# A nanobody against a HEPN domain protein

The starting design was a 112-residue nanobody set against a MAE-28990/MAE-18760-like HEPN domain-containing protein from Alphaproteobacteria. Every structure and outcome here was computed, not measured.

Target: MLKSISSILDADIRFRNLADPSGIRSMTIADLHMMIEPIQLSNAVPEEIRREFDTARNAFVYAWFVYEFATLAELAGYTALELALRRRVDPAPPNTSRSPGLSRLLQMAIEKGYLERADFEVPSPSGTSATACQLDFIPMLRNHVAHGNVHLLPQGALESLRLCQAVIDRLYPPQP

Starting nanobody: EVQLVESGGGLVQAGGSLRLSCVASGIPYISYYMAWYRQPPGNERDWVATIFSEFAKYADSVKGRFTVSRDNAKNTLYLQMNSLEPEDTATYYCWDSTNKIWGQGTLVTVSS

Folding the sequences together gives this model.
Amino acid sequence: MLKSISSILDADIRFRNLADPSGIRSMTIADLHMMIEPIQLSNAVPEEIRREFDTARNAFVYAWFVYEFATLAELAGYTALELALRRRVDPAPPNTSRSPGLSRLLQMAIEKGYLERADFEVPSPSGTSATACQLDFIPMLRNHVAHGNVHLLPQGALESLRLCQAVIDRLYPPQP
Amino acid sequence: EVQLVESGGGLVQAGGSLRLSCVASGIPYISYYMAWYRQPPGNERDWVATIFSEFAKYADSVKGRFTVSRDNAKNTLYLQMNSLEPEDTATYYCWDSTNKIWGQGTLVTVSS
Repeated sequence: MLKSISSILDADIRFRNLADPSGIRSMTIADLHMMIEPIQLSNAVPEEIRREFDTARNAFVYAWFVYEFATLAELAGYTALELALRRRVDPAPPNTSRSPGLSRLLQMAIEKGYLERADFEVPSPSGTSATACQLDFIPMLRNHVAHGNVHLLPQGALESLRLCQAVIDRLYPPQP
Repeated sequence: EVQLVESGGGLVQAGGSLRLSCVASGIPYISYYMAWYRQPPGNERDWVATIFSEFAKYADSVKGRFTVSRDNAKNTLYLQMNSLEPEDTATYYCWDSTNKIWGQGTLVTVSS
């Protein structure tokens, strides 16, 4: 439903009863801003990719007004990730019928040494197996948000954007 | 303080089913990255499954038999265990990968 002009600046009703991460008080738009503020691409990342990712960051904050903007933010984060991967690992002239998908682009980045699976393992204490890898979730997460109908807490979009930021920054490490 | 409390463990016959719960308290939302580990008697903790959002990855030994799910409204993570085998006997722990916190564990015993 399009938000009415009389309520266009009101918080989405799903935020009116949602406690902040500490559980002490209701969330505010400033809380969303504080949550996303540290999730920023480094200046070593090309400007076009940084602008796309900043669009995702702004959309995350504006989920305050329209809760589903968290889904748009997530989608824009994966768009920036895919752009970063293509520019980094697929420099050949466009192949109209055989362009690699997101899973293949990630694998190519690993093969070229731009990404290490060990850097994305879920931490485990000594004496346990550490077999989960965050990279393996990315294609499923991207496809999930492409369906558009997501009832996630803001923390879900935040974690997806944090993962995108971590991968993109490794594709473009700062110069020594 | 953030705390994780597992429940639902017990004694079950081989081939049976059991559902474990992990309730998070001290935060308004259970973490997006959660995992289950298990510690067989006299052994180290082994990875069982990891959930990110609604998507899970499983150890080969449990794939097809175990299912992880979450209920964000109840701050609860679940592990549905089907077709249990004696080798599944262990103390099961939930793990919050974001806050790096273990639960206290719940014992599952699968008898022949």

Numbering runs sequentially along each chain, not by an antibody scheme. The binder's CDR1 lay against target loops around Ala19 and Leu153 and reached the helical Glu159. CDR2 covered the target helix bearing Phe137, Leu141 and His144, while framework and CDR3 residues met the target stretch from Val122 to Ala132. Each round changed the template, meaning the best binder so far.

## Round 1: p.Thr50Arg + p.Phe52Asp

The prediction for p.Thr50Arg + p.Phe52Asp was strongly unfavorable. In CDR2, Thr50 and Phe52 had flanked target Phe137, with Phe52 also touching Leu141. The variant could not be placed confidently, perhaps because charges suited this nonpolar patch poorly.

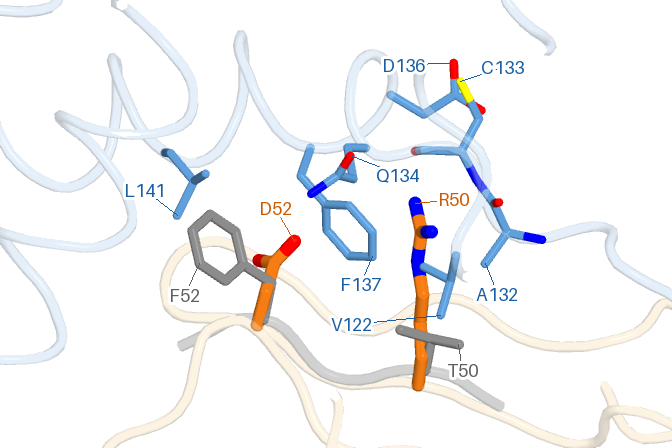
Changes p.Thr50Arg + p.Phe52Asp, laid onto the earlier pose near target Ala132, Phe137 and Leu141, with old side chains gray, new ones orange and target residues blue. The close-ups each come from a single predicted structure, whose polar contacts are dashed; the text follows the consensus of the predictions, so the two can differ.

## Round 2: p.Tyr29Ser + p.Tyr33Phe

Under p.Tyr29Ser + p.Tyr33Phe, interaction was predicted to be favored. In CDR1, Ser29 gave up tyrosine's packing on target Leu18 and Leu153 and its hydrogen bond to the Ala19 backbone. Phe33 lost the hydrogen bond to target Gln134 but added packing on Val122, and the backbone at binder positions 32 and 33 now bonded to target Glu159. These gains may have outweighed the losses. The variant became the template.

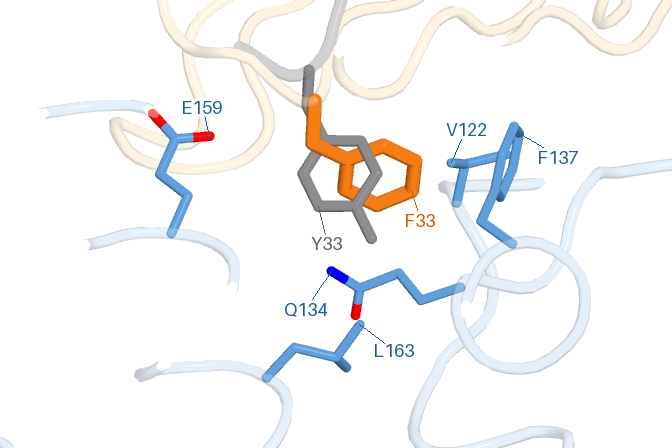
Change p.Tyr33Phe near target Val122, Gln134 and Glu159.

## Round 3: p.Tyr32Ser + p.Phe52Ala

Introducing p.Tyr32Ser + p.Phe52Ala weakened predicted binding. Ser32 lost tyrosine's contacts with target Leu152, Leu153 and Gly156, while Ala52 still touched Phe137 and Leu141 but not Leu163. Removing the rings probably left nonpolar surface uncovered.

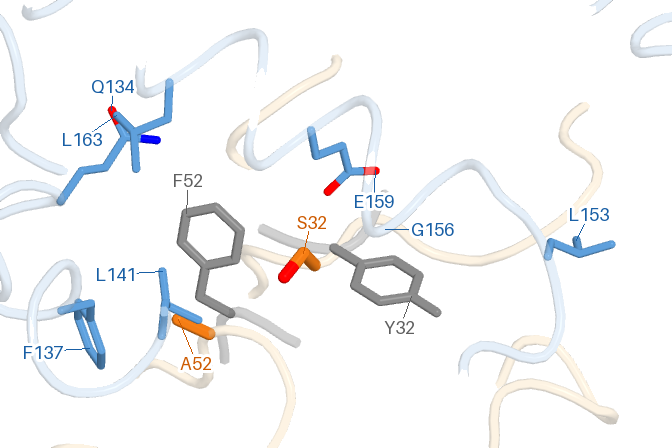
Changes p.Tyr32Ser + p.Phe52Ala near target Phe137, Leu141, Leu153 and Gly156.

## Round 4: p.Phe33Asn + p.Glu54Pro

The p.Phe33Asn + p.Glu54Pro variant performed better than the template in the predictions and replaced it. Asn33 traded packing on target Val122 and Gln134 for a hydrogen bond to Gln134. Pro54 rested against target His144, which glutamate had only grazed, and may also have stiffened CDR2. Either change could have been responsible.

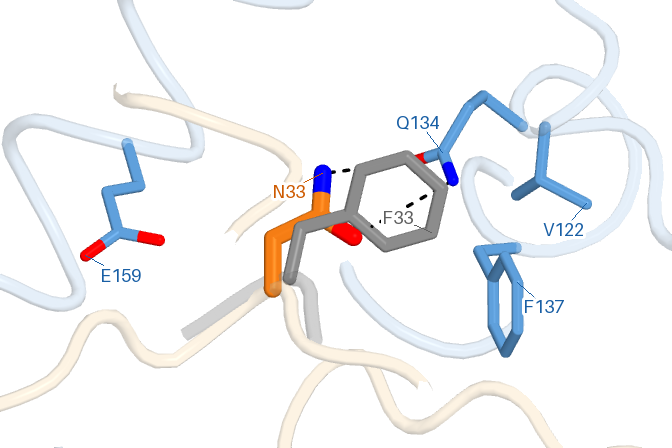
Change p.Phe33Asn near target Val122, Gln134 and Glu159.

## Round 5: p.Ser31His + p.Trp95Leu

Carrying p.Ser31His + p.Trp95Leu, the binder was greatly impaired in predicted binding. Ser31 had brushed target Gln155 and Glu159, whereas His31 found no steady partner. In CDR3, Leu95 touched target Val122 instead of Pro123. The CDR1 backbone bonds to target Glu159 also vanished, suggesting a disturbance beyond the changed side chains.

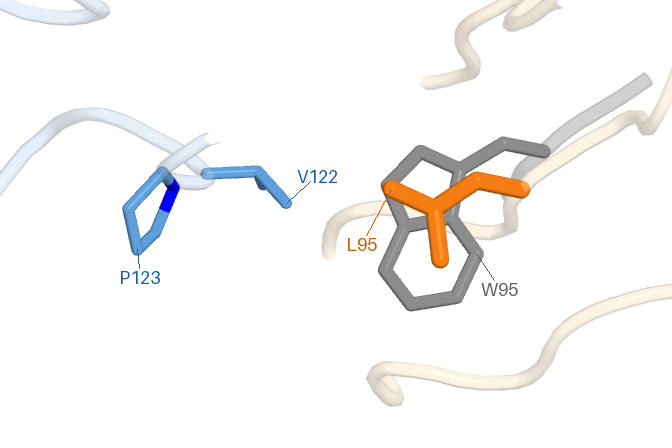
Change p.Trp95Leu near target Val122 and Pro123.

## Round 6: p.Tyr32Asn + p.Pro54Glu

The computed effect of p.Tyr32Asn + p.Pro54Glu was unfavorable. Asn32 touched target Leu152 and Gly156 but lost tyrosine's packing on His151 and Gln155, and binder Asn33 lost its bond to target Gln134. Glu54 added a hydrogen bond to target His144, apparently too little compensation.

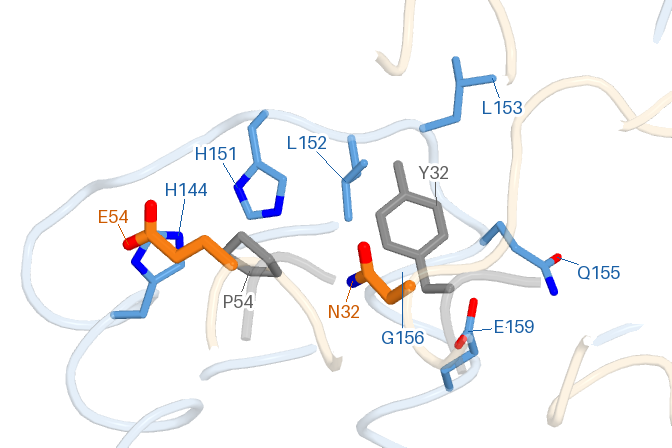
Changes p.Tyr32Asn + p.Pro54Glu near target His144, His151 and Gln155.

## Round 7: p.Pro54Glu + p.Ser97Tyr

With p.Pro54Glu + p.Ser97Tyr, modelled interaction was disfavored. Glu54 scarcely reached target His144. Tyr97 packed on target Val122 and Gln134, which serine had only skimmed, but framework Tyr37 lost its hold on target Pro123 and Pro125. The added bulk may have displaced this neighboring contact.

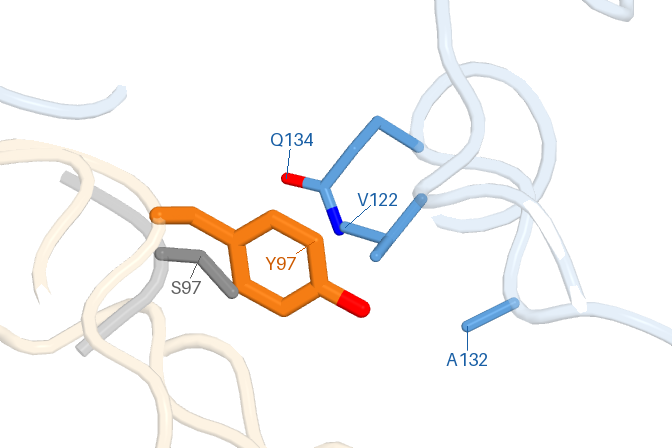
Change p.Ser97Tyr near target Val122, Ala132 and Gln134.

## Round 8: p.Phe52Leu + p.Ser53Gly

When p.Phe52Leu + p.Ser53Gly entered the template, predicted binding weakened sharply. Leu52 kept target Phe137 and Leu141 but lost Glu159, and Gly53 made a backbone bond to target His151, which serine had hardly touched. The pose shifted, and CDR1 lost its hydrogen bonds to target Gln134 and Glu159. Altered ring packing or glycine's flexibility may have unseated the binder.

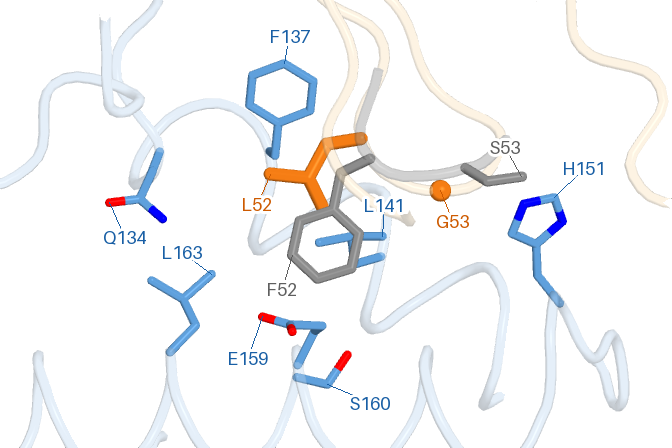
Changes p.Phe52Leu + p.Ser53Gly near target Phe137, Leu141, His151 and Glu159.

## Round 9: p.Ser29Tyr + p.Asn33Phe

The p.Ser29Tyr + p.Asn33Phe variant was predicted to outperform the template and was carried forward. Tyr29 exchanged serine's hydrogen bond with target Gln155 for one to the Ala19 backbone, and packed on Leu18, Ala19 and Leu153. Phe33 gave up the bond to target Gln134 and again packed on it and Val122. Broader nonpolar contact plausibly helped, suggesting that Round 2 had succeeded despite Ser29.

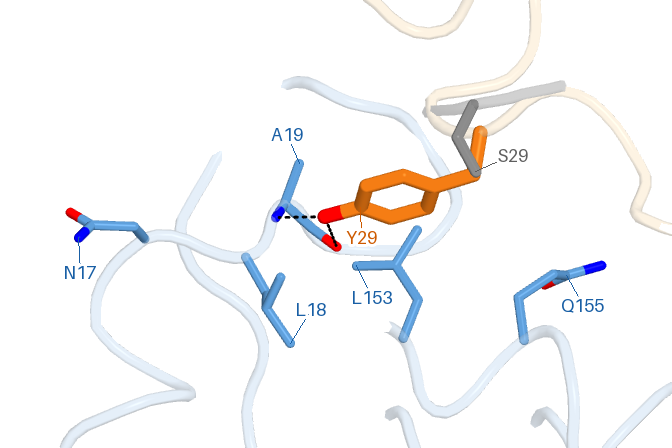
Change p.Ser29Tyr near target Leu18, Ala19, Leu153 and Gln155.

## Round 10: p.Ser31Asn + p.Phe55Trp

With p.Ser31Asn + p.Phe55Trp, the binder's computed binding was severely impaired. Ser31 had merely grazed target Glu159, but Phe55 had nestled among Phe137, Met140, Leu141 and His144. Tryptophan may have been too large there, although no reliable pose emerged to show it.

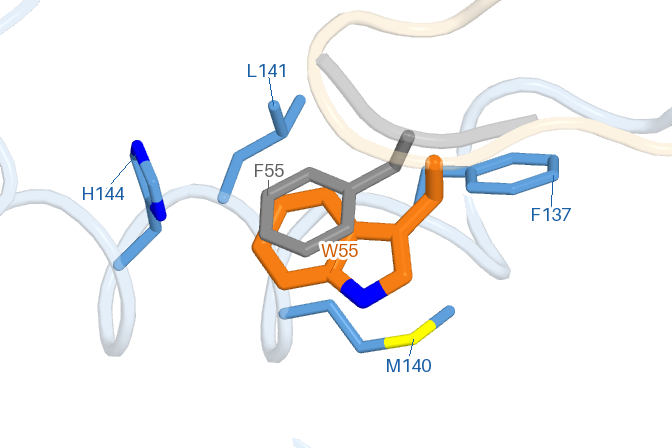
Change p.Phe55Trp near target Phe137, Met140, Leu141 and His144.

## Round 11: p.Phe52Leu + p.Phe55Arg

The prediction for p.Phe52Leu + p.Phe55Arg was highly unfavorable. The pair removed the rings that had covered target Phe137 and Leu141 and introduced a charge, a likely mismatch for that surface. The binder's placement became uncertain.

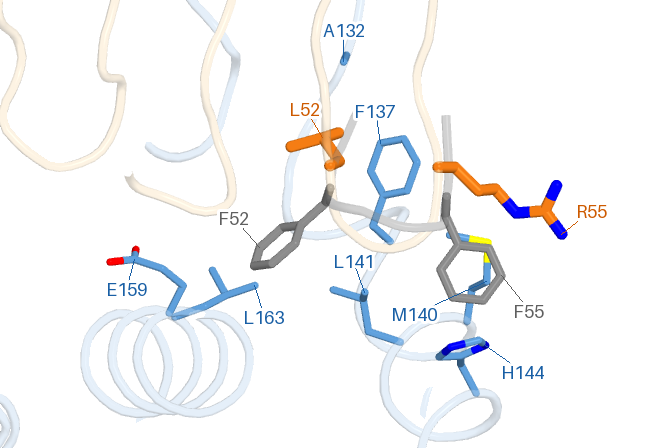
Changes p.Phe52Leu + p.Phe55Arg near target Phe137, Met140 and Leu141.

## Round 12: p.Thr50Lys + p.Phe55Tyr

Under p.Thr50Lys + p.Phe55Tyr, predicted interaction was heavily disfavored, leaving no trustworthy pose. Thr50 had fitted against target Ala132 and Phe137, where a long, charged lysine might fit badly. Tyr55 added a hydroxyl to a ring that had occupied largely nonpolar surroundings. Their effects could not be separated.

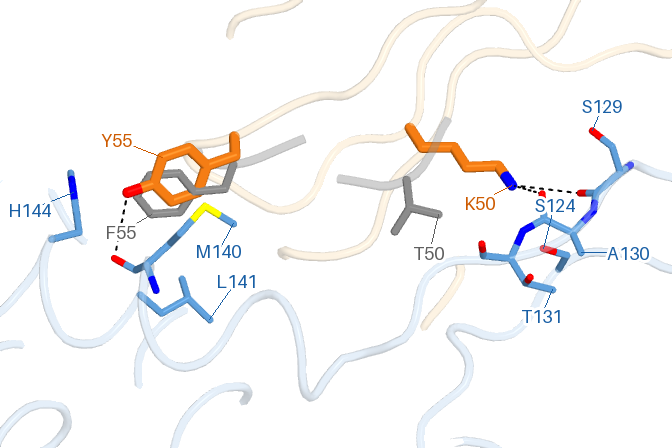
Changes p.Thr50Lys + p.Phe55Tyr with target Ser129, Thr131, Met140, Leu141 and His144.

## Round 13: p.Pro54Glu + p.Ser97Thr

Introducing p.Pro54Glu + p.Ser97Thr weakened modelled binding. Glu54 kept the packing on target His144 and added a hydrogen bond. Thr97 packed on target Pro123, where serine had only brushed Val122, while binder Trp102 lost its contact with target Pro123. These contacts did not clearly explain the decline.

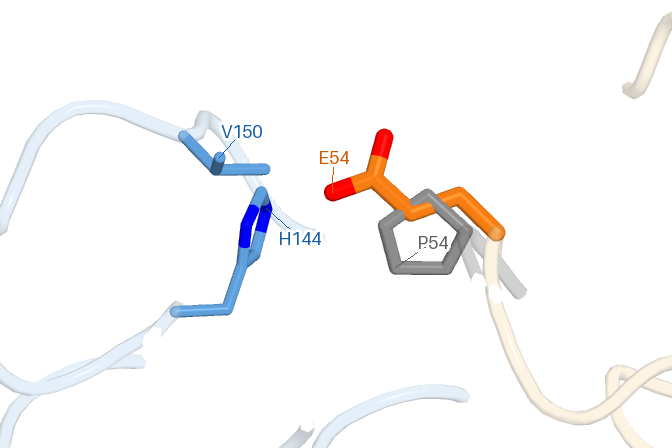
Change p.Pro54Glu near target His144 and Val150.

## Round 14: p.Tyr29Asn + p.Tyr32Leu

The p.Tyr29Asn + p.Tyr32Leu variant performed worse than the template in the predictions. Asn29 touched only target Gln155, abandoning Leu18, Ala19 and Leu153. Leu32 stayed on target Gln155 and Gly156 but lost His151 and Leu153. The shorter side chains apparently could not span these loops.

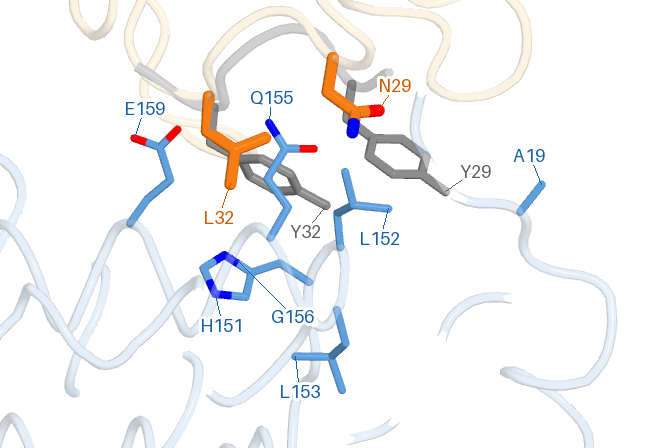
Changes p.Tyr29Asn + p.Tyr32Leu near target Ala19, His151, Leu153 and Gln155.

## Round 15: p.Tyr29Phe + p.Tyr32Phe

Carrying p.Tyr29Phe + p.Tyr32Phe, the binder was impaired in predicted binding. The rings kept much of their packing, but position 29 lost its hydrogen bond to the target backbone at Ala19, and position 32 its bond at Leu153. Since only hydroxyls were removed, at least one of them probably mattered.

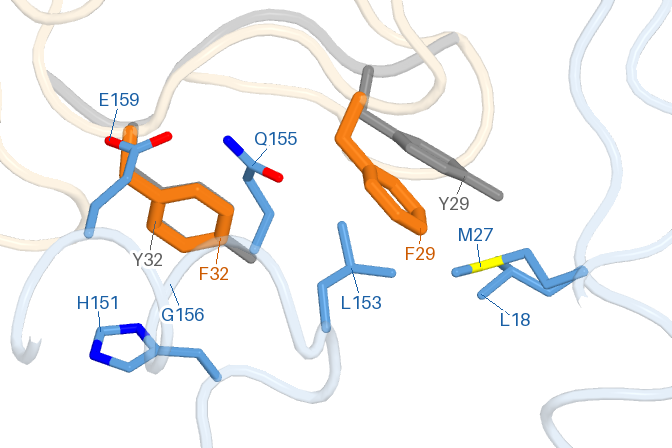
Changes p.Tyr29Phe + p.Tyr32Phe near target Leu18, Leu153, Gln155 and Gly156.

## Round 16: p.Phe33Tyr + p.Phe52Arg

The computed effect of p.Phe33Tyr + p.Phe52Arg was unfavorable. Arg52 retained target Phe137 and Leu141 and bonded to Ser160 and the Gly156 backbone. Tyr33 added packing on target Phe137 but lost the backbone bond to Glu159, and binder Tyr29 lost its bond to target Ala19. The new polar contacts seemingly did not repay the loosening of CDR1.

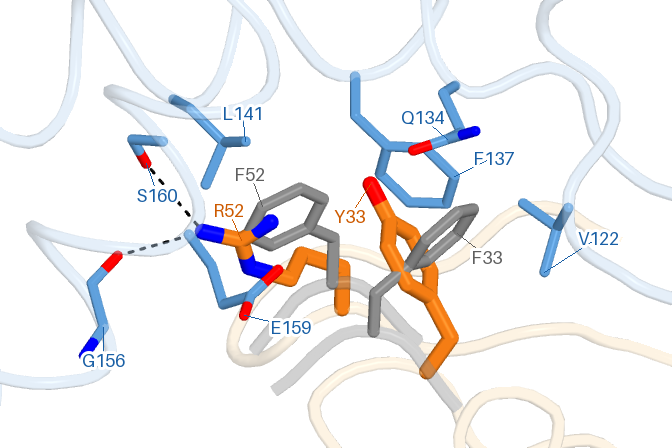
Changes p.Phe33Tyr + p.Phe52Arg near target Phe137, Gly156, Glu159 and Ser160.

## Round 17: p.Tyr29Arg + p.Tyr32Trp

With p.Tyr29Arg + p.Tyr32Trp, interaction was predicted to be disfavored. Arg29 left target Leu18, Ala19 and Leu153 for Gln155. Trp32 still packed broadly but lost tyrosine's hydrogen bonds, and binder Phe33 lost its backbone bond to target Glu159. Size alone apparently could not replace tyrosine's fit.

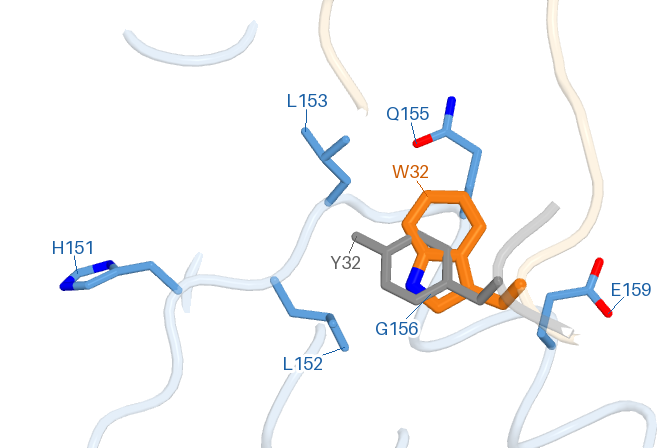
Change p.Tyr32Trp near target His151, Leu153, Gly156 and Glu159.

## What the predictions favored

The best design overall came from Round 9 and differed from the start only by p.Tyr33Phe + p.Glu54Pro. Its predicted binding was far better, and its interface was modelled with confidence.

Final nanobody: EVQLVESGGGLVQAGGSLRLSCVASGIPYISYFMAWYRQPPGNERDWVATIFSPFAKYADSVKGRFTVSRDNAKNTLYLQMNSLEPEDTATYYCWDSTNKIWGQGTLVTVSS

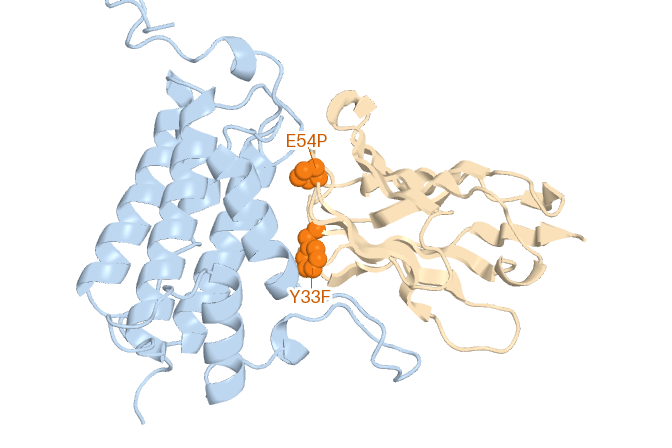
The final complex, with the target pale blue, the binder pale orange and side chains differing from the start as orange spheres.

Because changes came in pairs, preferences at single positions remained inferences. In CDR1, the predictions favored Tyr29 and Tyr32, whose rings packed against the target while their hydroxyls reached its backbone at Ala19 and Leu153. They also favored Phe33 against target Val122 and Gln134, with the binder backbone bonded to Glu159. In CDR2, they favored Phe52 and Phe55 over target Phe137 and Leu141, a compact Thr50 alongside, and Pro54 against target His144. Binder Tyr37, Trp95 and Trp102 supplied aromatic contact with the target's Pro123–Pro125 loop.

The predictions argued against charges at binder positions 50, 52 and 55, replacing the CDR2 phenylalanines even conservatively, enlarging Ser31 or Ser97, and trading established packing for an extra hydrogen bond.